Q: How does a nanobody grip a helical surface where greasy side chains lie among charged ones? It has to cover the former without stranding the latter away from water. The target is a bacterial XRE family transcriptional regulator.

Target sequence: MGLKPSYKPLEITLIRKDKTKTDLKRDLKISPATLAKMSKGENVALSVLISICEYLECKMDEVIELVEDKETPTE

Starting nanobody: QLQLVESGGGLVQAGGSLRLSCTASGSIYIAGWFRQGPGKEREFVAVIDWSDGSTYYVDSVKGRFTISRDNAKNTLYLQMNSLKSEDTAVYYCAANQSPDVRMEYWGKGTRVTVSS

Predicted complex (target, then binder):
């Protein structure tokens, strides 16, 4: 059983804090490639997550959670 | 343009309940409720993801408030139980229509007053 990141908590936290991913790019200089990884549920550097927590004044569980990797069990 | 119309506000005694409704005129990605108490900044209350029904609440209302939706009526609800005086505020329905967009559409608000 595999786990993968979900950044749905970040999406909700951005709404709560009246921020957008554009604010993250501008203020934290997060690359478009890194934001794309987050949208795809892929790994990003822990340093990125820490900077987001500091910026939004929130905890890690308000940015990322782990979910089951439910990709089709083709095997 | 997405239009949002709230109803259900009113005066209620502490410990009581109210149910707020918000009817939307178009598609929703995420919708929710915000509130602004006297002399305070607007604060987040709850949201629901329209596609999968996932809900999220501010800690101060967990266990007391329930957000829900009716897809057929394109309507958002907030069931507020065990109301406290600090819940007194104007409650706003808000929504966006796509990911990565702030809550772009807002209703005019409905006042909830909780008396002791």

A: Every structure and binding effect here is computed, not measured. Numbering is sequential along each chain, not an antibody scheme, and residues are the binder's unless marked as the target's. Each candidate modifies the incumbent, the best design so far.

Q: Does Y56→T + D100→S outperform the starting design?

A: No, it is predicted to underperform. Y56 rests against target I12, and D100 forms a salt bridge with target K21. Threonine and serine lack that ring and charge, but no reliable pose emerges to show which matters.

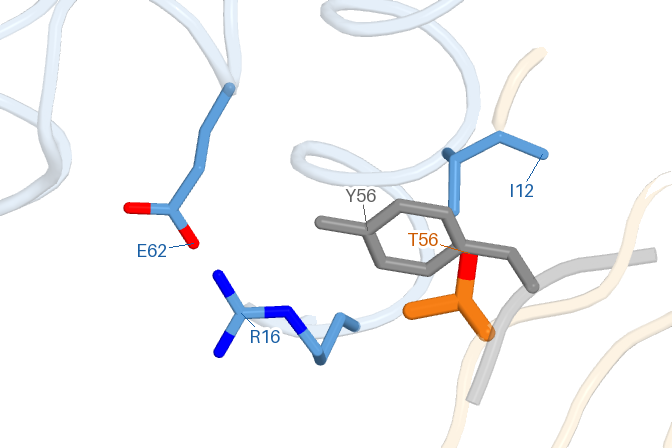
Y56→T near target I12, R16 and E62, with the old side chain gray, the new orange and target residues blue. Here and below, any dashes link polar atoms that lie close in one sampled model; only those that persist from model to model count as bonds in the text.

Q: Which way, if any, does Y29→R + N96→S move binding?

A: Predicted binding stays put. R29 trades tyrosine's hydrogen bond and packing with target E11 for a salt bridge, perhaps an even exchange. S96 gives up only a glancing contact with target I15.

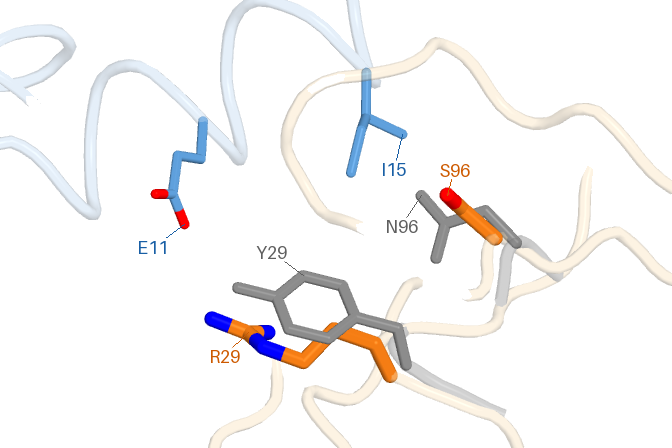
Y29→R + N96→S with target E11 and I15.

Q: Does D52→L + N96→D bind more tightly?

A: No, about as tightly, by prediction. The salt bridges from D52 to target K8 and D100 to target K21 disappear, and D96 finds no partner. New contacts may compensate, including Y29 with target K8 and F44 with target I15.

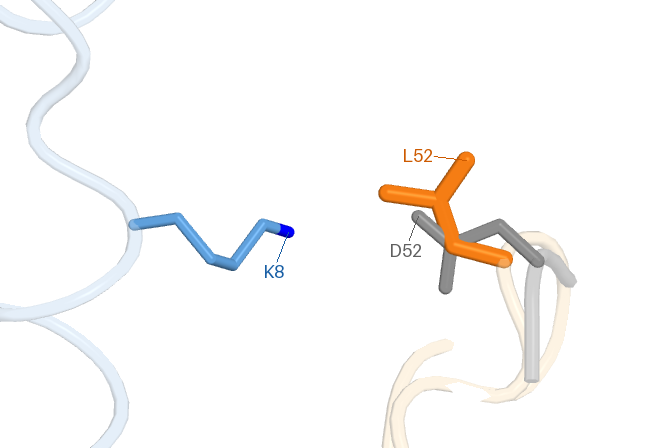
D52→L with target K8.

Q: With N96→L + M103→W, does the binder hold on differently?

A: Yes, its predicted hold weakens. M103 lies against target I15, which N96 grazes. Rigid tryptophan may not fit where flexible methionine does, though the candidate cannot be placed confidently.

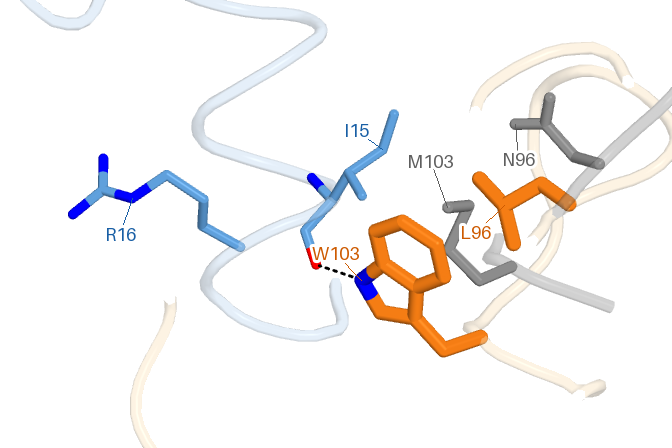
N96→L + M103→W with target I15 and R16.

Q: Does Y29→D + D100→G outperform the incumbent?

A: No, computed performance is on par. D29 puts a negative charge beside target E11, while G100 replaces the salt bridge to target K21 with a hydrogen bond between backbones. That bridge looks dispensable.

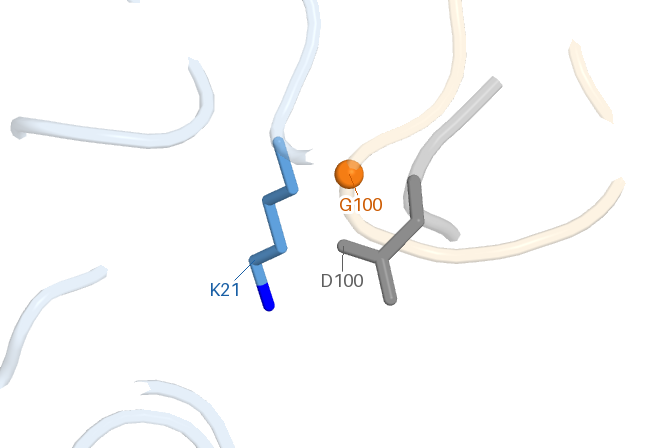
D100→G with target K21.

Q: In what direction would Y29→F + D49→T move binding?

A: Downward, in the prediction. Phenylalanine lacks the hydroxyl for Y29's hydrogen bond to target E11, and threonine lacks the charge for D49's bridge to target K8. Without a dependable pose, either loss could be responsible.

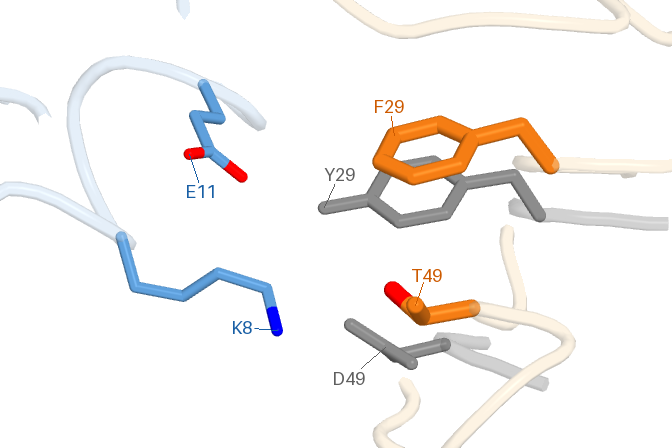
Y29→F + D49→T with target K8 and E11.

Q: Does I30→P + P99→T bind more tightly?

A: No, less tightly, as modelled. I30 sits against target I15, and P99 brushes target E11. Adding one proline and removing another could reshape both loops, but the resulting arrangement is uncertain.

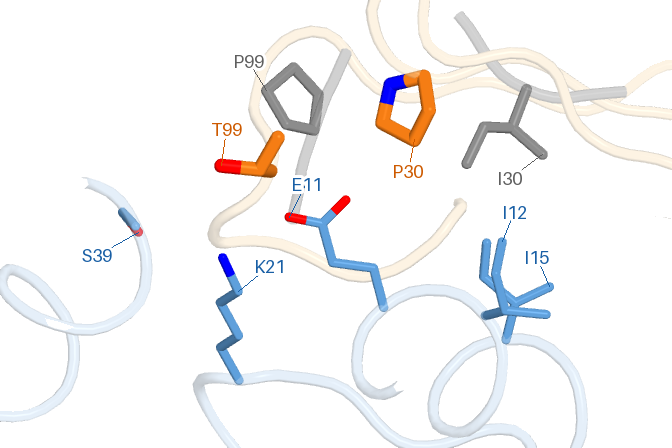
I30→P + P99→T with target E11, I12, I15, K21 and S39.

Q: Does swapping in N96→L + E104→Q alter the hold?

A: Not really; the expected hold is the same. L96 meets target I15 more fully, and position 104 still has no steady partner. Since leucine is tolerated here, M103→W becomes the likelier cause of the earlier decline.

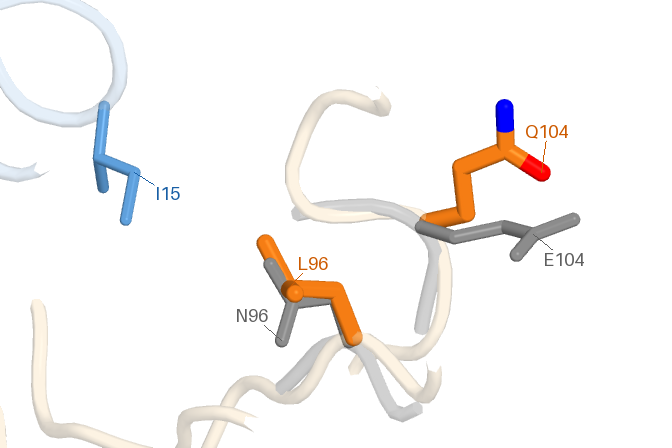
N96→L + E104→Q with target I15.

Q: Would D52→E + N96→Q outperform the incumbent?

A: No, it is predicted to be level. E52 keeps the charge yet loses the bridge to target K8, which gains a hydrogen bond from Y29. Q96 still only skims target I15.

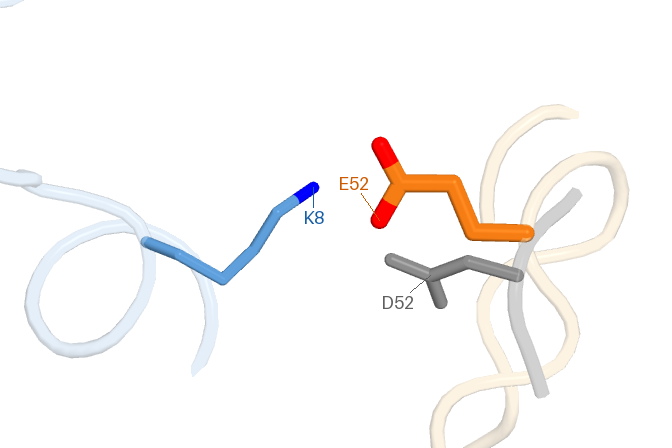
D52→E with target K8.

Q: Where does I30→L + R102→Y take binding?

A: Predicted binding falls. The changes alter the side chains that meet target I15 and T20, respectively. With no trustworthy pose, contacts cannot explain the decline.

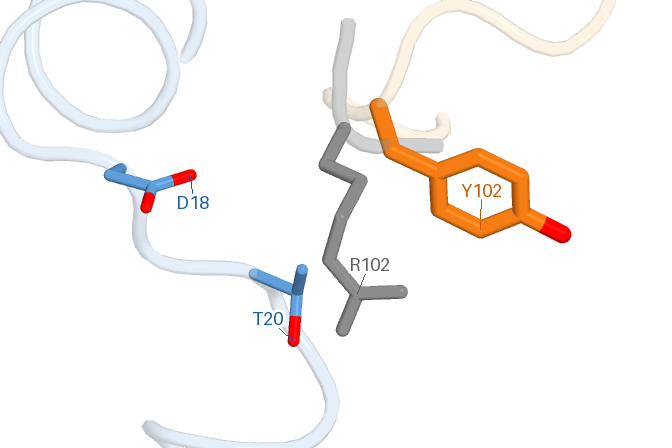
R102→Y with target D18 and T20.

Q: Is binding tighter with Y56→M + R102→H?

A: No, it is computed to be looser. The ring against target I12 and the long arginine against target T20 are both replaced. Poorer packing is plausible, but the new geometry is unresolved.

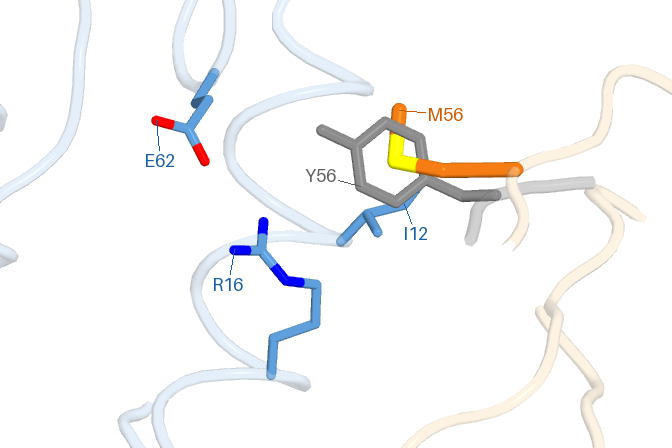
Y56→M with target I12, R16 and E62.

Q: Does S54→D + P99→N change the grip?

A: Yes, it is predicted to hold better, and becomes the incumbent. Position 54, previously unpartnered, forms a salt bridge with target K8. Where P99 grazed target E11, the N99 backbone hydrogen-bonds to target K21, and D100 switches from bridging that lysine to bonding with its backbone. Either the added charge or a freer loop could help.

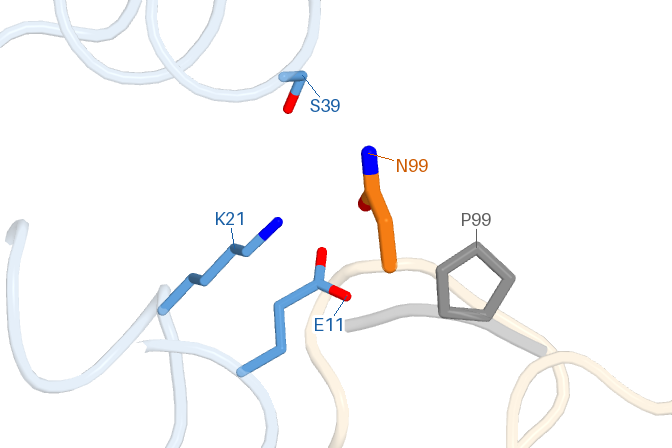
P99→N with target E11, K21 and S39.

Q: Does Y56→G + R102→Q outperform this new incumbent?

A: No, it is predicted to fall far short, with no convincing pose. Glycine removes the ring now covering target K8 and I12, while glutamine replaces the arginine against target T20. Each replacement of Y56 so far accompanies a decline, though none is made alone.

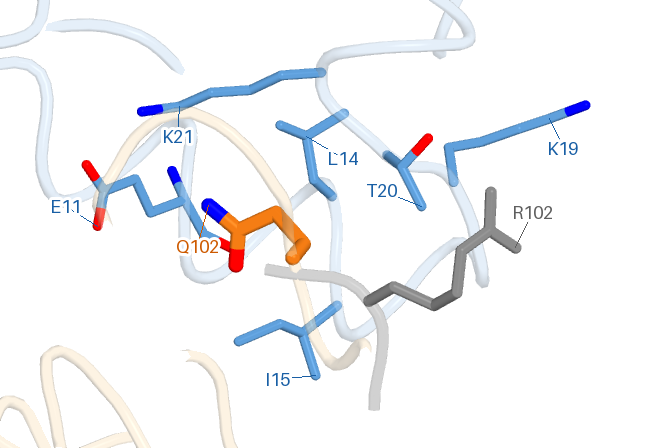
R102→Q with target I15, K19, T20 and K21.

Q: Which way does D100→L + R102→G shift binding?

A: Sharply upward in the prediction, and both changes carry forward. D100 hydrogen-bonded to target K21 and T22; L100 instead nestles among target Y7, L10, E11, M38 and S39, apparently filling a largely hydrophobic pocket. G102 keeps little of arginine's contact with target T20 but may let the loop settle. The pose shifts, with F34 and R42 reaching target D18 and the Y57 backbone bonding to target R16.

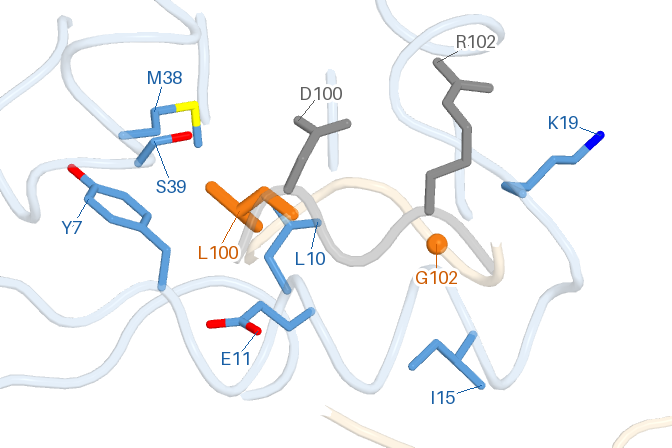
D100→L + R102→G, the old binder overlaid on the new pose, with target Y7, L10, E11, M38 and S39.

Q: Does N96→S + L100→D bind more tightly?

A: No, far less tightly, by prediction. D100 leaves the pocket and only brushes target K21, while N99 loses target S39. S96 sheds a faint contact with target I15 and was tolerated earlier, so the likely cause is replacing leucine with a charge that is costly to bury.

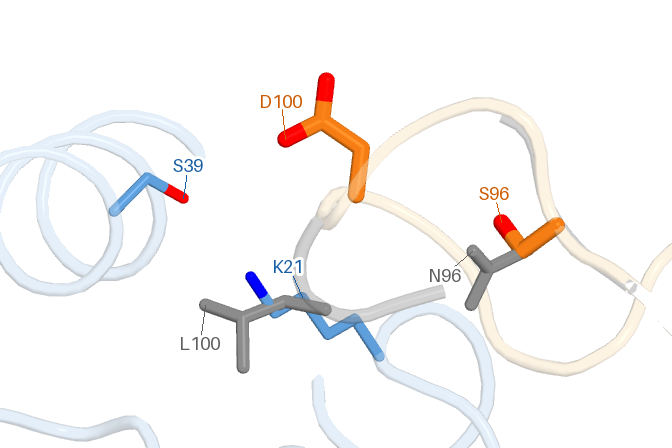
N96→S + L100→D, the old binder overlaid on the new pose, with target K21 and S39.

Q: With L100→Y + V101→N, is the hold any different?

A: Yes, the modelled hold is much weaker. Y100 still reaches target E11 and S39 but loses target Y7, L10 and M38, suggesting that its larger, polar-tipped ring fits poorly. Position 101 remains at the fringe of target T20 and K21.

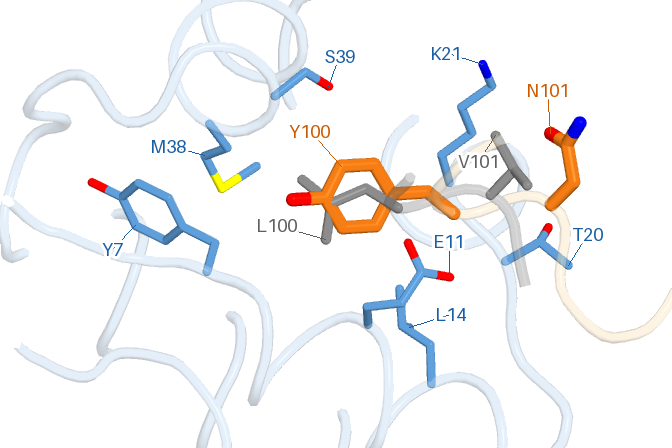
L100→Y + V101→N with target Y7, E11, T20, K21, M38 and S39.

Q: Does D49→W + Y56→R outperform the incumbent?

A: No, it is expected to underperform. W49 spreads over target K8, E11 and I12 but forfeits the salt bridge to that lysine. R56 keeps contact with target I12 and adds a bridge to target E65. Meanwhile Y29, I30 and F34 lose packing, so the new contacts may displace more useful ones.

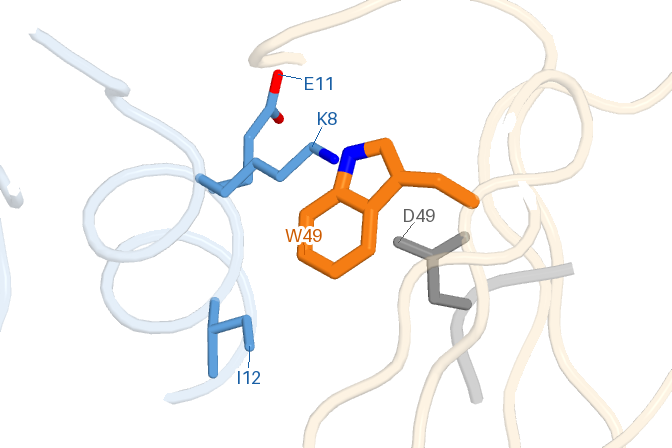
D49→W with target K8, E11 and I12.

Q: In what direction does I30→L + V101→Q move binding?

A: Upward, as computed, making this the incumbent. Position 30 moves from target I15 to target I12, and V47 takes up contact with target I15. Where valine made only slight contact, Q101 bonds backbone to backbone with target K21. Neither change is isolated, but I30→L is evidently acceptable in this setting.

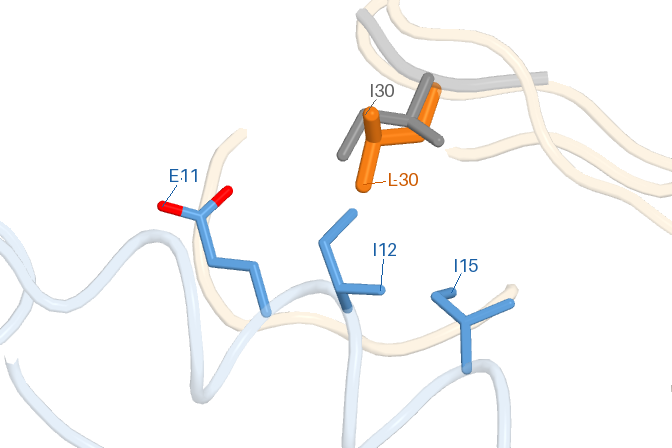
I30→L with target E11, I12 and I15.

Q: Is binding tighter with N99→P + L100→D?

A: No, it is predicted to be far looser. P99 leans on target E11 in place of hydrogen-bonding to target S39, D100 abandons the pocket, and Q101 loses its backbone bond. D52 and D54 regain bridges to target K8, apparently too little to compensate.

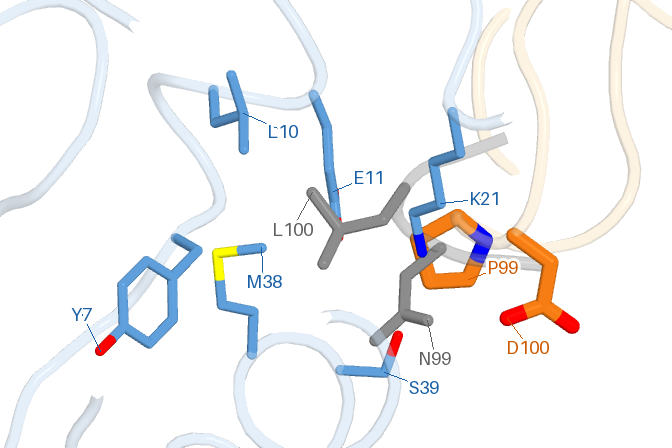
N99→P + L100→D with target Y7, L10, E11, K21, M38 and S39.

Q: Which design comes out best overall?

A: The one carrying I30→L + S54→D + P99→N + D100→L + V101→Q + R102→G. It is predicted to bind far better than the start, with a confidently modelled interface.

Final sequence: QLQLVESGGGLVQAGGSLRLSCTASGSIYLAGWFRQGPGKEREFVAVIDWSDGDTYYVDSVKGRFTISRDNAKNTLYLQMNSLKSEDTAVYYCAANQSNLQGMEYWGKGTRVTVSS

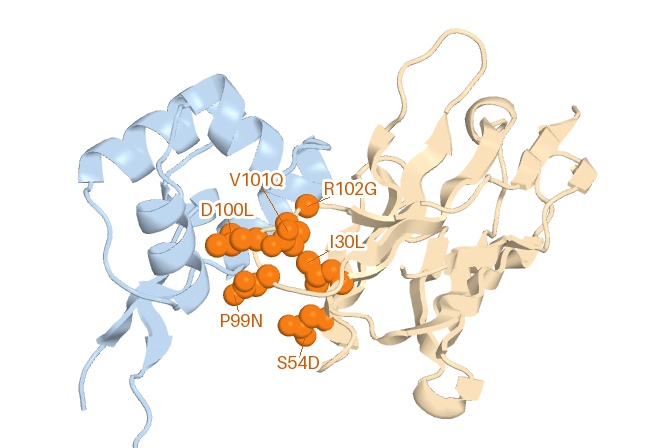
The final complex, with the target pale blue, the binder pale orange and side chains that differ from the start as orange spheres.

Q: What does this target want from a binder?

A: The predictions favor leucine at 100, seated against target L10, E11, M38 and S39. Around it, they favor asparagine at 99 hydrogen-bonding to target S39, the backbone at 101 pairing with target K21, and glycine at 102, whose own contribution is never isolated.

They also favor hydrophobic and aromatic cover for the target's exposed isoleucines: L30 and Y56 on target I12, and F34, F44, V47 and M103 on target I15. Polar partners complete the site, with D49 meeting target K8, Y29 meeting target E11 and R42 meeting target D18. Further acids near target K8 seem less important, since D54's bridge does not persist, and position 96 tolerates varied side chains.

The predictions argue most strongly against aspartate or tyrosine at 100. More tentatively, because the changes come in pairs, they disfavor replacing Y56, removing the charge at 49 or putting tryptophan at 103.